# Side-chain changes in a minibinder against a TIGR00266 family protein

The target was a TIGR00266 family protein from the Rhizobium/Agrobacterium group: MKFNVVGDGDNLLHVSLGLDEEINCESGAMVMMESNLDLKGEMKGGFFSAIGRKLTNGESFFTQSIKANRGNGETLLSPTLPGNIEVLECDRQRQYFLNDGAFLASASAVSVKMRMQSVGRALFGGTGGFFIGQTEGEGLLAVSGFGTTFTLDVDTPPDSPTTIDNTHVVAWDSNLRYELALSTNKSSGLLGSMFNSAISGEGIVTKLSGKGKVIICSRNISSFVSWIGSQVAPSR

The starting design was a helical minibinder of 74 residues: SIMDRQLDVLVDLLREQIVGKGRTQKEVIPIMRKLFEANGVIFDSDEEAQEFLSKTYIKAKTILDAQEAEAKLQ

Co-folded model of the target and the binder:
């Protein structure tokens, strides 16, 4: 199978599948697929009344699958947010952590396990940035970010880590050590700082140390949603 | 976030379980947990799971209640 990033500035993932090849992709990502391909695991419309049966059949409500059951075929996939796509390869030496919302597609042999982070638990707030995925298996992986993506080289010791606003983090090498921490921008003492972070889900940073790569994106989805909300003023 | 993208599915689950079957929050939470775990979510403790699922339930229930109220205006 092949993954190719296409489009200028706002990307699509072009996937070429041979016979019997299968990918997992984000639900709703399919833009176009050729007739040799089948899409499975859609959670749309009249399927909701059978959620219990879907669980027993092993169907996913987070992801869909596309399989070339009848021969070679191609598909175009898009992330939910406008921006860039990065193609990665998982193997015995290369695995990744994925921030919440980064996953777009993978070879079916690549799986992502998601863990809730302690910062989110302790603060009683923020649902968007509190899950981190960890890849397993071997094959192609595609991730996406809001806006333009950049790859940074991290080479920092644990006592002087590279600090990144969590909402700008897409994915990083699993060899890197990471820690999620509260931003120190709030001036209210400890309890006030904890409550502010819990309410907004913002003000979390990702601290990275060791030697490896991190992919970041240029836009902050939380700031964008807040700005949209301020522009859609209620009539009162 | 993963939860925001699947919120419509969760609202429909709650409609089936609450409106259709009359289940309480305490009865629905284990069903939600099974759904998330079947989809690759790993909870490190029961306390972590309960906290996340309770907040997620309230968020989905709020949307469900708004939809049910709107439907009754017809």
């Amino acid at each position: 199978m092949k993954f190719n990033v296409v489009g200028d500035g706002d990307n699509l993932l072009h996937v070429s599948l041979g016979l019997d090849e299968e990918i997992n992709c984000e639900s709703g990502a399919m833009v176009m697929m050729e007739s040799n391909l089948d899409l499975k695991g859609e959670m749309k419309g009249g399927f909701f009344s059978a959620i219990g049966r879907k669980l027993t059949n092993g169907e996913s409500f987070f992801t869909q699958s596309i399989k070339a059951n009848r021969g070679n075929g191609e598909t175009l996939l898009s992330p939910t947010l406008p921006g860039n796509i990065e193609v990665l390869e998982c193997d015995r030496q290369r695995q990744y952590f994925l921030n919440d919302g980064a996953f777009l597609a993978s070879a079916s042999a690549v799986s992502v396990k998601m863990r809730m982070q302690s910062v989110g638990r302790a603060l009683f707030g923020g649902t968007g940035g509190f899950f981190i995925g960890q890849t397993e298996g071997e094959g192609l992986l595609a991730v996406s970010g809001f806006g333009t993506t950049f790859t940074l080289d991290v080479d920092t010791p644990p006592d002087s880590p590279t600090t990144i606003d969590n909402t700008h983090v897409v994915a990083w090498d699993s060899n890197l050590r990471y820690e999620l921490a509260l931003s120190t921008n709030k001036s209210s003492g400890l309890l006030g700082s904890m409550f502010n972070s819990a309410i907004s889900g913002e003000g979390i940073v990702t601290k990275l140390s060791g030697k490896g790569k991190v992919i970041i994106c240029s836009r902050n989805i939380s700031s964008f949603v807040s700005w949209i909300g301020s522009q859609v003023a209620p009539s009162r | 976030s993963i939860m925001d993208r699947q919120l419509d599915v969760l609202v429909d689950l709650l409609r089936e379980q609450i409106v259709g079957k009359g289940r309480t929050q305490k009865e629905v939470i284990p069903i939600m947990r099974k759904l998330f775990e079947a989809n690759g979510v790993i909870f490190d403790s029961d306390e972590e799971a309960q906290e996340f699922l309770s907040k997620t339930y309230i968020k989905a229930k709020t949307i469900l209640d708004a939809q049910e109220a709107e439907a009754k205006l017809q």

The site centered on the target's Phe61 and Phe62, in a loop, and nearby Met114, Met116 and Phe131, in strands. Charged Glu26, Asp100 and Arg115 bordered it, as did a helix carrying Phe47, Phe48, Ile51 and Leu55. All structures were modelled, and each effect came from comparing predicted interfaces, without any measurement.

Each trial altered the parent, meaning the best design so far. Changed residues always belong to the binder, and the residues they contact to the target.

## 1. Arg5 to Phe and Leu35 to Gly

Arg5, in helix 1, formed a salt bridge with Glu26, while Leu35, in helix 2, rested on Leu55 and Phe61. With both changes, the binder was predicted to bind about as well as before, and the parent stayed. Phe5 met Phe62, and Gly35 only grazed Leu55. The new aromatic contact may have offset the losses.

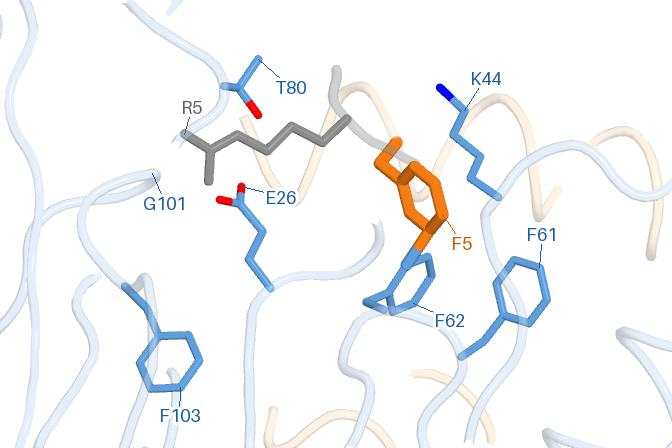
Arg5 to Phe near target Glu26, Phe61 and Phe62, with the old side chain gray, the new one orange and target residues blue. Here and below, any dashes link polar atoms that lie close in one sampled model; the text goes by what most predictions agree on, which may be fewer bonds.

## 2. Ser1 to Asp and Ile2 to Glu

At the N-terminus, Ser1 brushed Asp100. Ile2 lay against Phe62 and Met114, and its backbone hydrogen-bonded to Asp100. Predicted binding was worse than the parent's, and no reliable pose emerged. Acids probably suited neither the greasy patch nor the negative charge of Asp100.

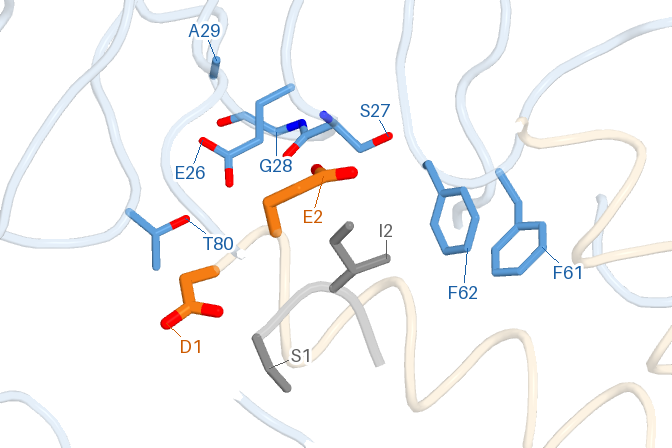
Ser1 to Asp and Ile2 to Glu, overlaid on the parent's pose near target Glu26, Phe61 and Phe62.

## 3. Gly40 to Lys and Ile42 to Glu

Both residues, in the loop after helix 2, made backbone hydrogen bonds with Met114, and Ile42 also leaned on Lys113 and Arg115. The changes yielded a looser predicted binder that could not be placed confidently. Although glutamate might have complemented those positive charges, replacing the flexible glycine may have disrupted the backbone pairing.

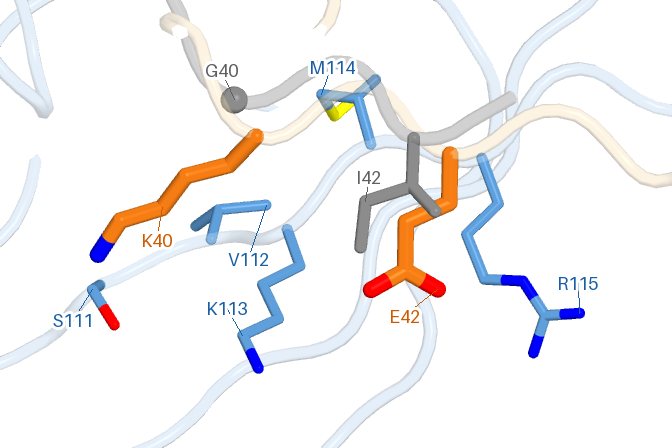
Gly40 to Lys and Ile42 to Glu beside target Lys113, Met114 and Arg115.

## 4. Ile2 to Glu and Leu35 to Ala

Ile2 covered Phe62 and Met114, and Leu35 covered Leu55 and Phe61. The computed outcome against the parent was a loss, again with an uncertain pose. Glu2, shared with trial 2, was the likelier cause, since even glycine at position 35 had been tolerated alongside Phe5.

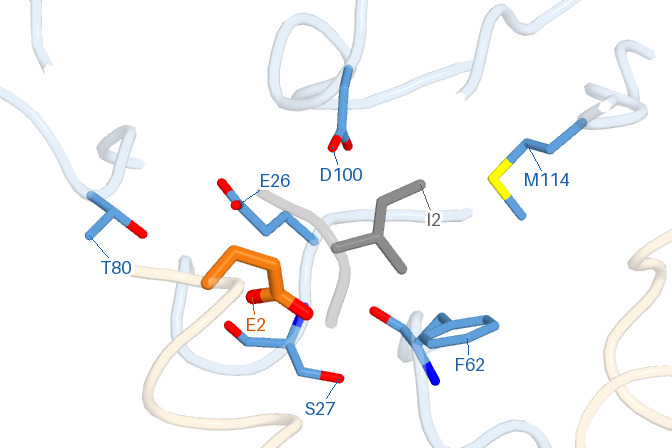
Ile2 to Glu, overlaid on the parent's pose near target Phe62, Asp100 and Met114.

## 5. Gln6 to Met

Gln6, in helix 1, held its polar side chain against Phe61 and Phe62. Predicted affinity improved, and this variant became the parent. The pose shifted: Met6 and the binder's Arg5 lay against Phe62, and its Val9 traded target Met43 for Phe47. A flexible, nonpolar side chain probably suited the aromatic surface better than an amide.

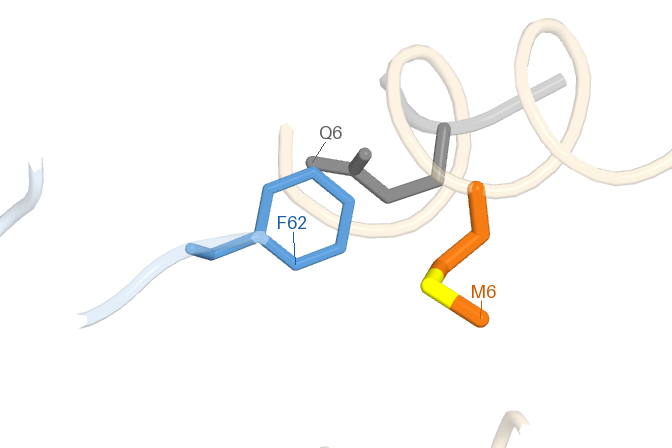
Gln6 to Met beside target Phe62, with the old binder overlaid on the new pose.

## 6. Ser1 to Lys and Ile2 to Leu

Ser1 lightly touched Asp100 and Ser200. Ile2 now contacted Asp100 and Phe131, keeping its backbone hydrogen bond. In this variant, the modelled association was stronger than in the parent, and both changes were carried forward.

Lys1 settled against Asp100, while Leu2 reached Phe62, Met114 and Phe131 with the hydrogen bond intact. Charge complementarity, a better hydrophobic fit or both could have helped.

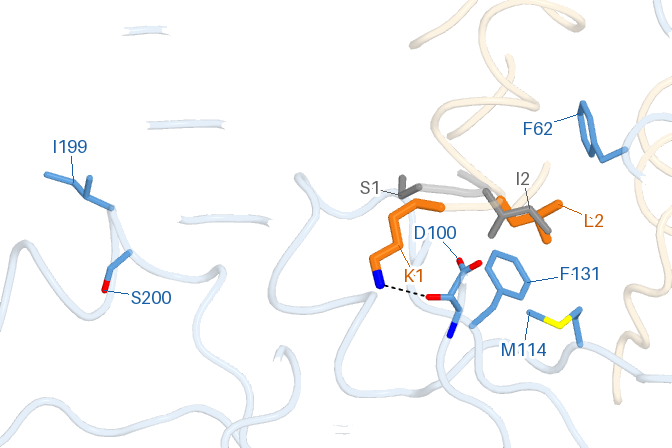
Ser1 to Lys and Ile2 to Leu among target Phe62, Asp100, Met114 and Phe131.

## 7. Leu13 to Val and Leu35 to Met

Leu13, in helix 1, just reached Ile51, and Leu35 sat on Leu55 and Phe61. The binder ended up with better predicted binding and became the new parent.

Val13 grazed Phe48, and Met35 kept leucine's partners. Elsewhere, the binder's Met6 moved from Phe62 to Phe61, and its Ala38 gained a backbone hydrogen bond with Ser60. The pair may have let the helices seat better, though neither change was tested alone.

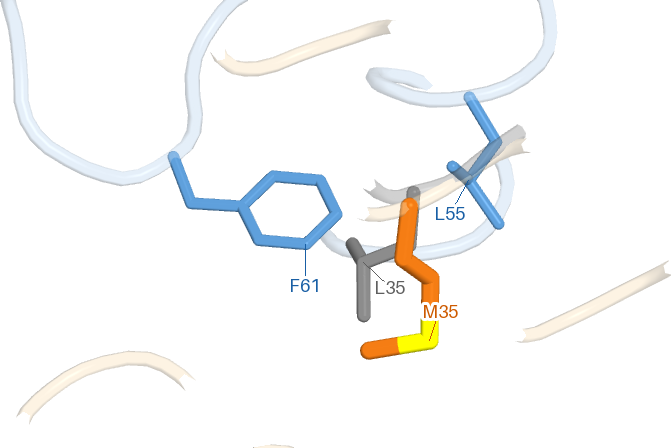
Leu35 to Met against target Leu55 and Phe61.

## 8. Lys1 to Ser and Ala38 to Asp

Lys1 rested on Asp100, and Ala38, in helix 2, bonded to the backbone of Ser60. Predicted binding was far worse than the parent's. Ser1 made only glancing contacts, and Asp38 met Gly58 without the backbone bond. Removing a positive charge near Asp100 and adding a negative one near target Glu59 could both have hurt.

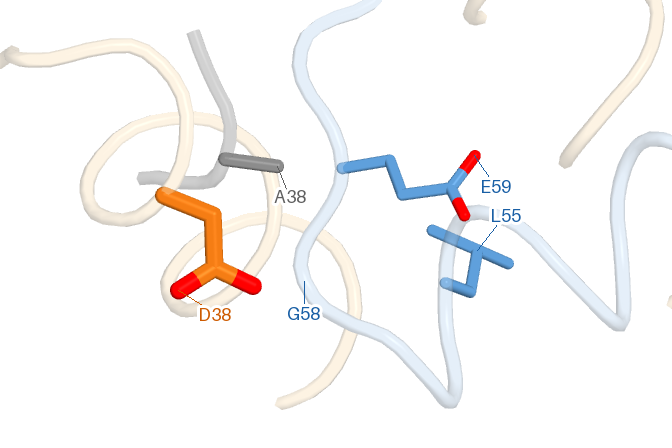
Ala38 to Asp near target Leu55, Gly58 and Glu59.

## 9. Met6 to Phe

Met6 lay against Phe61. This change yielded a looser binder in the prediction. Phe6 contacted Phe62 instead, and despite new contacts with the target's helix, the binder lost the Lys1 contact with Asp100 and the Ala38 bond to Ser60. A rigid ring probably fitted less readily than methionine.

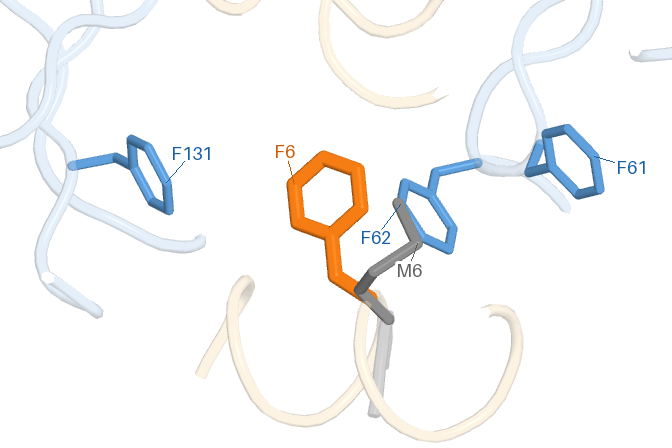
Met6 to Phe among target Phe61, Phe62 and Phe131.

## 10. Leu2 to Lys and Asp4 to Ser

Leu2 nestled among Phe62, Met114 and Phe131, whereas Asp4, also in helix 1, had no lasting contact. The computed outcome was a large loss. The pose shifted, Lys2 only skimmed Glu26, Ser4 stayed free, and the binder's Arg5 lost its salt bridge. Taken with the glutamate trials, this suggested that position 2 disfavored either charge.

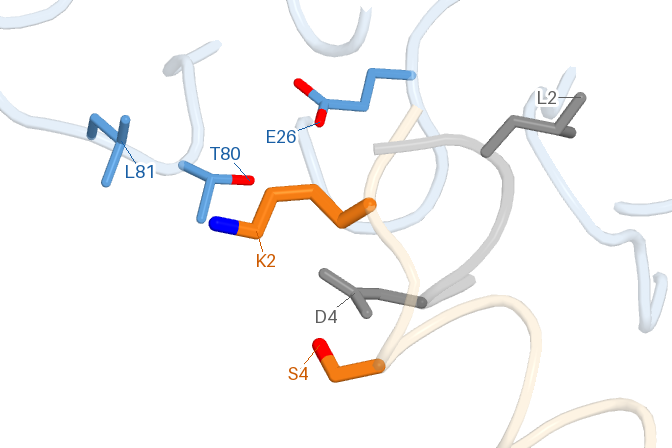
Leu2 to Lys and Asp4 to Ser near target Glu26, Thr80 and Leu81, with the old binder overlaid on the new pose.

## 11. Met3 to Leu and Asn39 to Gln

Met3, in helix 1, touched Gly129. Asn39, in helix 2, lay along Ser60, Phe61 and Phe62, hydrogen-bonding to Ser60 and the Phe61 backbone. Predicted affinity worsened. Leu3 added Ile199 and Gln39 kept asparagine's contacts, but the binder's Ala38 lost its bond to Ser60. The longer amide may have nudged the backbones apart.

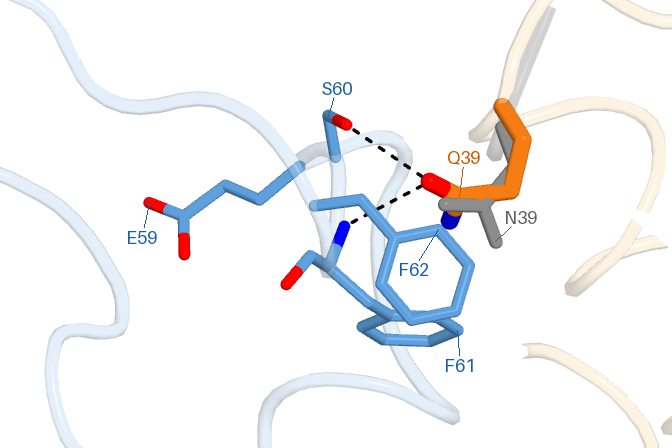
Asn39 to Gln beside target Ser60, Phe61 and Phe62.

## 12. Arg5 to Trp

Arg5 paired with Glu26 and leaned on Phe62. In this variant, the modelled association was far weaker than in the parent, and no dependable pose was found. Losing the salt bridge may not have been the whole cause, since Phe5 had been tolerated with Gly35 in an earlier parent. Tryptophan's bulk probably mattered too.

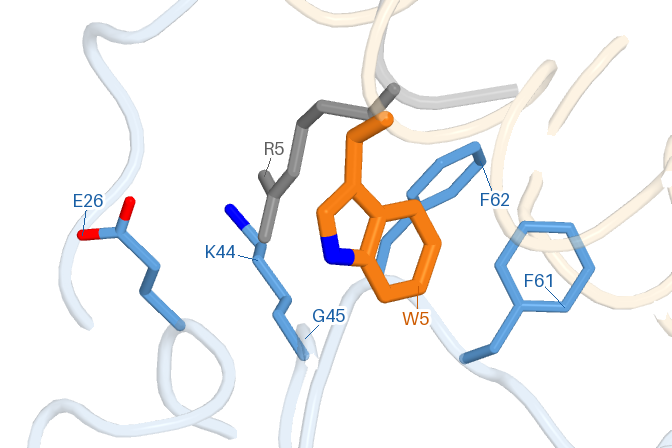
Arg5 to Trp near target Glu26, Phe61 and Phe62.

## 13. Ile42 to Tyr

Ile42 lay across Lys113 and Arg115 and bonded to the Met114 backbone. With tyrosine there, the binder was predicted to bind worse. Tyr42 kept all these interactions, so the contacts did not explain the decline.

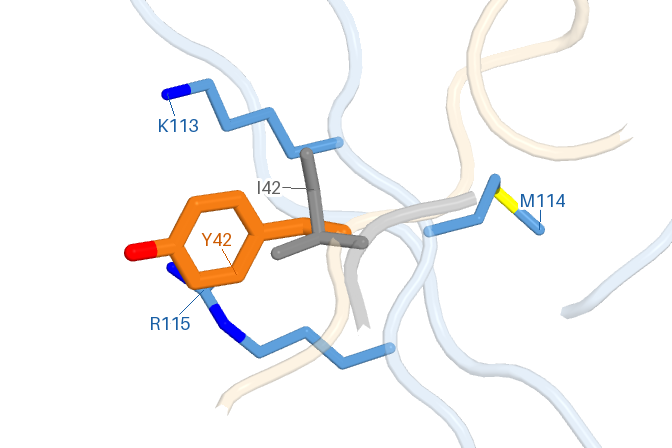
Ile42 to Tyr over target Lys113, Met114 and Arg115.

## 14. Asp12 to Glu and Glu16 to Pro

In helix 1, Asp12 touched Phe47 and Phe48, and Glu16 touched Phe48. Predicted binding was far worse than the parent's. Glu12 retained only Phe48, Pro16 made no stable contact, and the binder's Ala38 lost its bond to Ser60. Proline, which cannot donate a backbone hydrogen bond, may have distorted the helix.

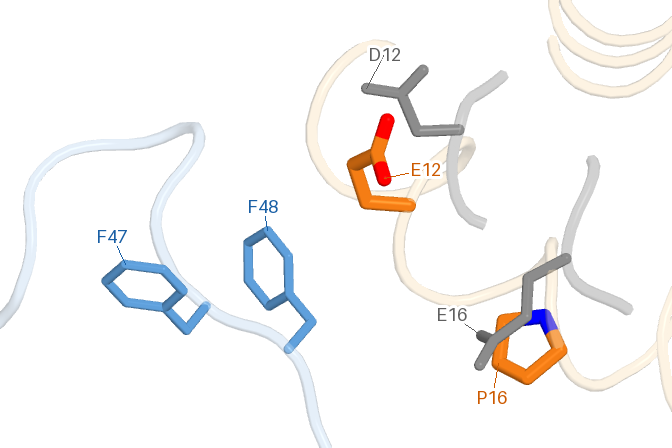
Asp12 to Glu and Glu16 to Pro beside target Phe47 and Phe48.

## 15. Glu51 to Phe

The binder's Glu51, in helix 3, made slight contact with Arg121. The change yielded a looser predicted binder. Phe51 merely brushed Gly126, and the binder's Met6 and Asn39 lost packing against Phe61 and Ser60, respectively. The ring apparently found no pocket to compensate for removing an acid near arginine.

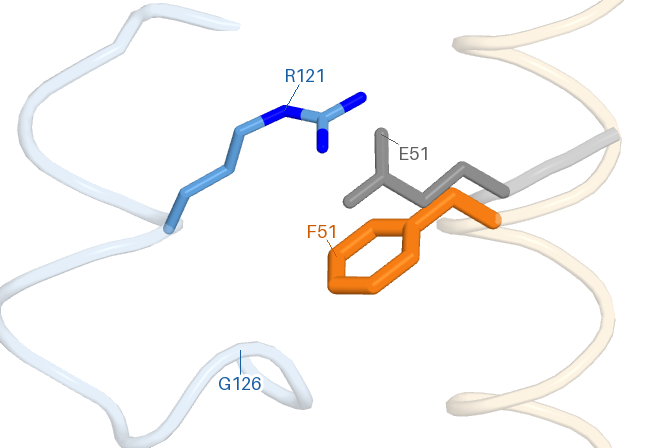
Glu51 to Phe near target Arg121 and Gly126.

## 16. Gly40 to Phe and Glu48 to Trp

Gly40 bonded to the Met114 backbone, and Glu48, in helix 3, rested on Met116. The computed outcome was a large loss, with no trustworthy pose. As in trial 3, a side chain at position 40 may have blocked close backbone pairing, although Trp48 could also have been responsible.

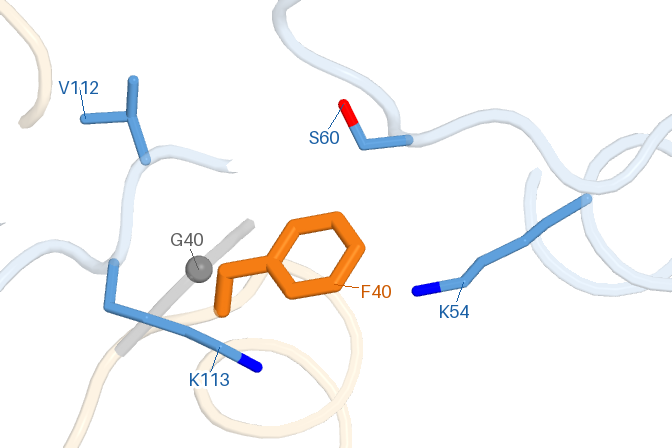
Gly40 to Phe near target Ser60, Val112 and Lys113.

## What the target favored

The best design came from trial 7 and carried Lys1, Leu2, Met6, Val13 and Met35. Its interface was confidently modelled, and its predicted binding was far better than that of the starting design.

Its sequence was: KLMDRMLDVLVDVLREQIVGKGRTQKEVIPIMRKMFEANGVIFDSDEEAQEFLSKTYIKAKTILDAQEAEAKLQ

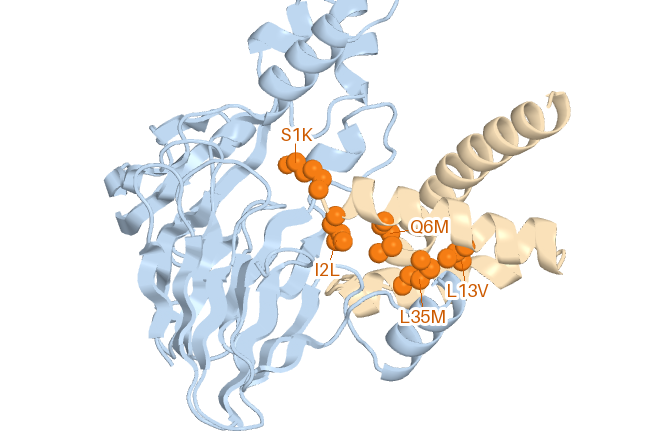
The final complex, with the target pale blue, the binder pale orange and side chains differing from the start as orange spheres.

The predictions favored moderately sized, nonpolar binder side chains on the target's hydrophobic patch: Leu2 against Phe62, Met114 and Phe131, and Met6 and Met35 against Phe61. The binder's Val9 also covered Phe61 and Phe62, while its Val41 and Phe52 covered Phe131. At the edge, the favored design placed positive Lys1 and Arg5 by the target's acidic Asp100 and Glu26.

Close backbone contact also appeared to matter. Small Ala38 and the short amide of Asn39 bonded to the target's Ser60 loop, while Gly40 and Ile42 paired with its strand at Met114.

The predictions argued against larger aromatic replacements at binder positions 6, 42 and 51, and against tryptophan at 5. From paired changes, and so less certainly, they also disfavored charge at position 2, aspartate at 38, proline at 16 and replacing Gly40.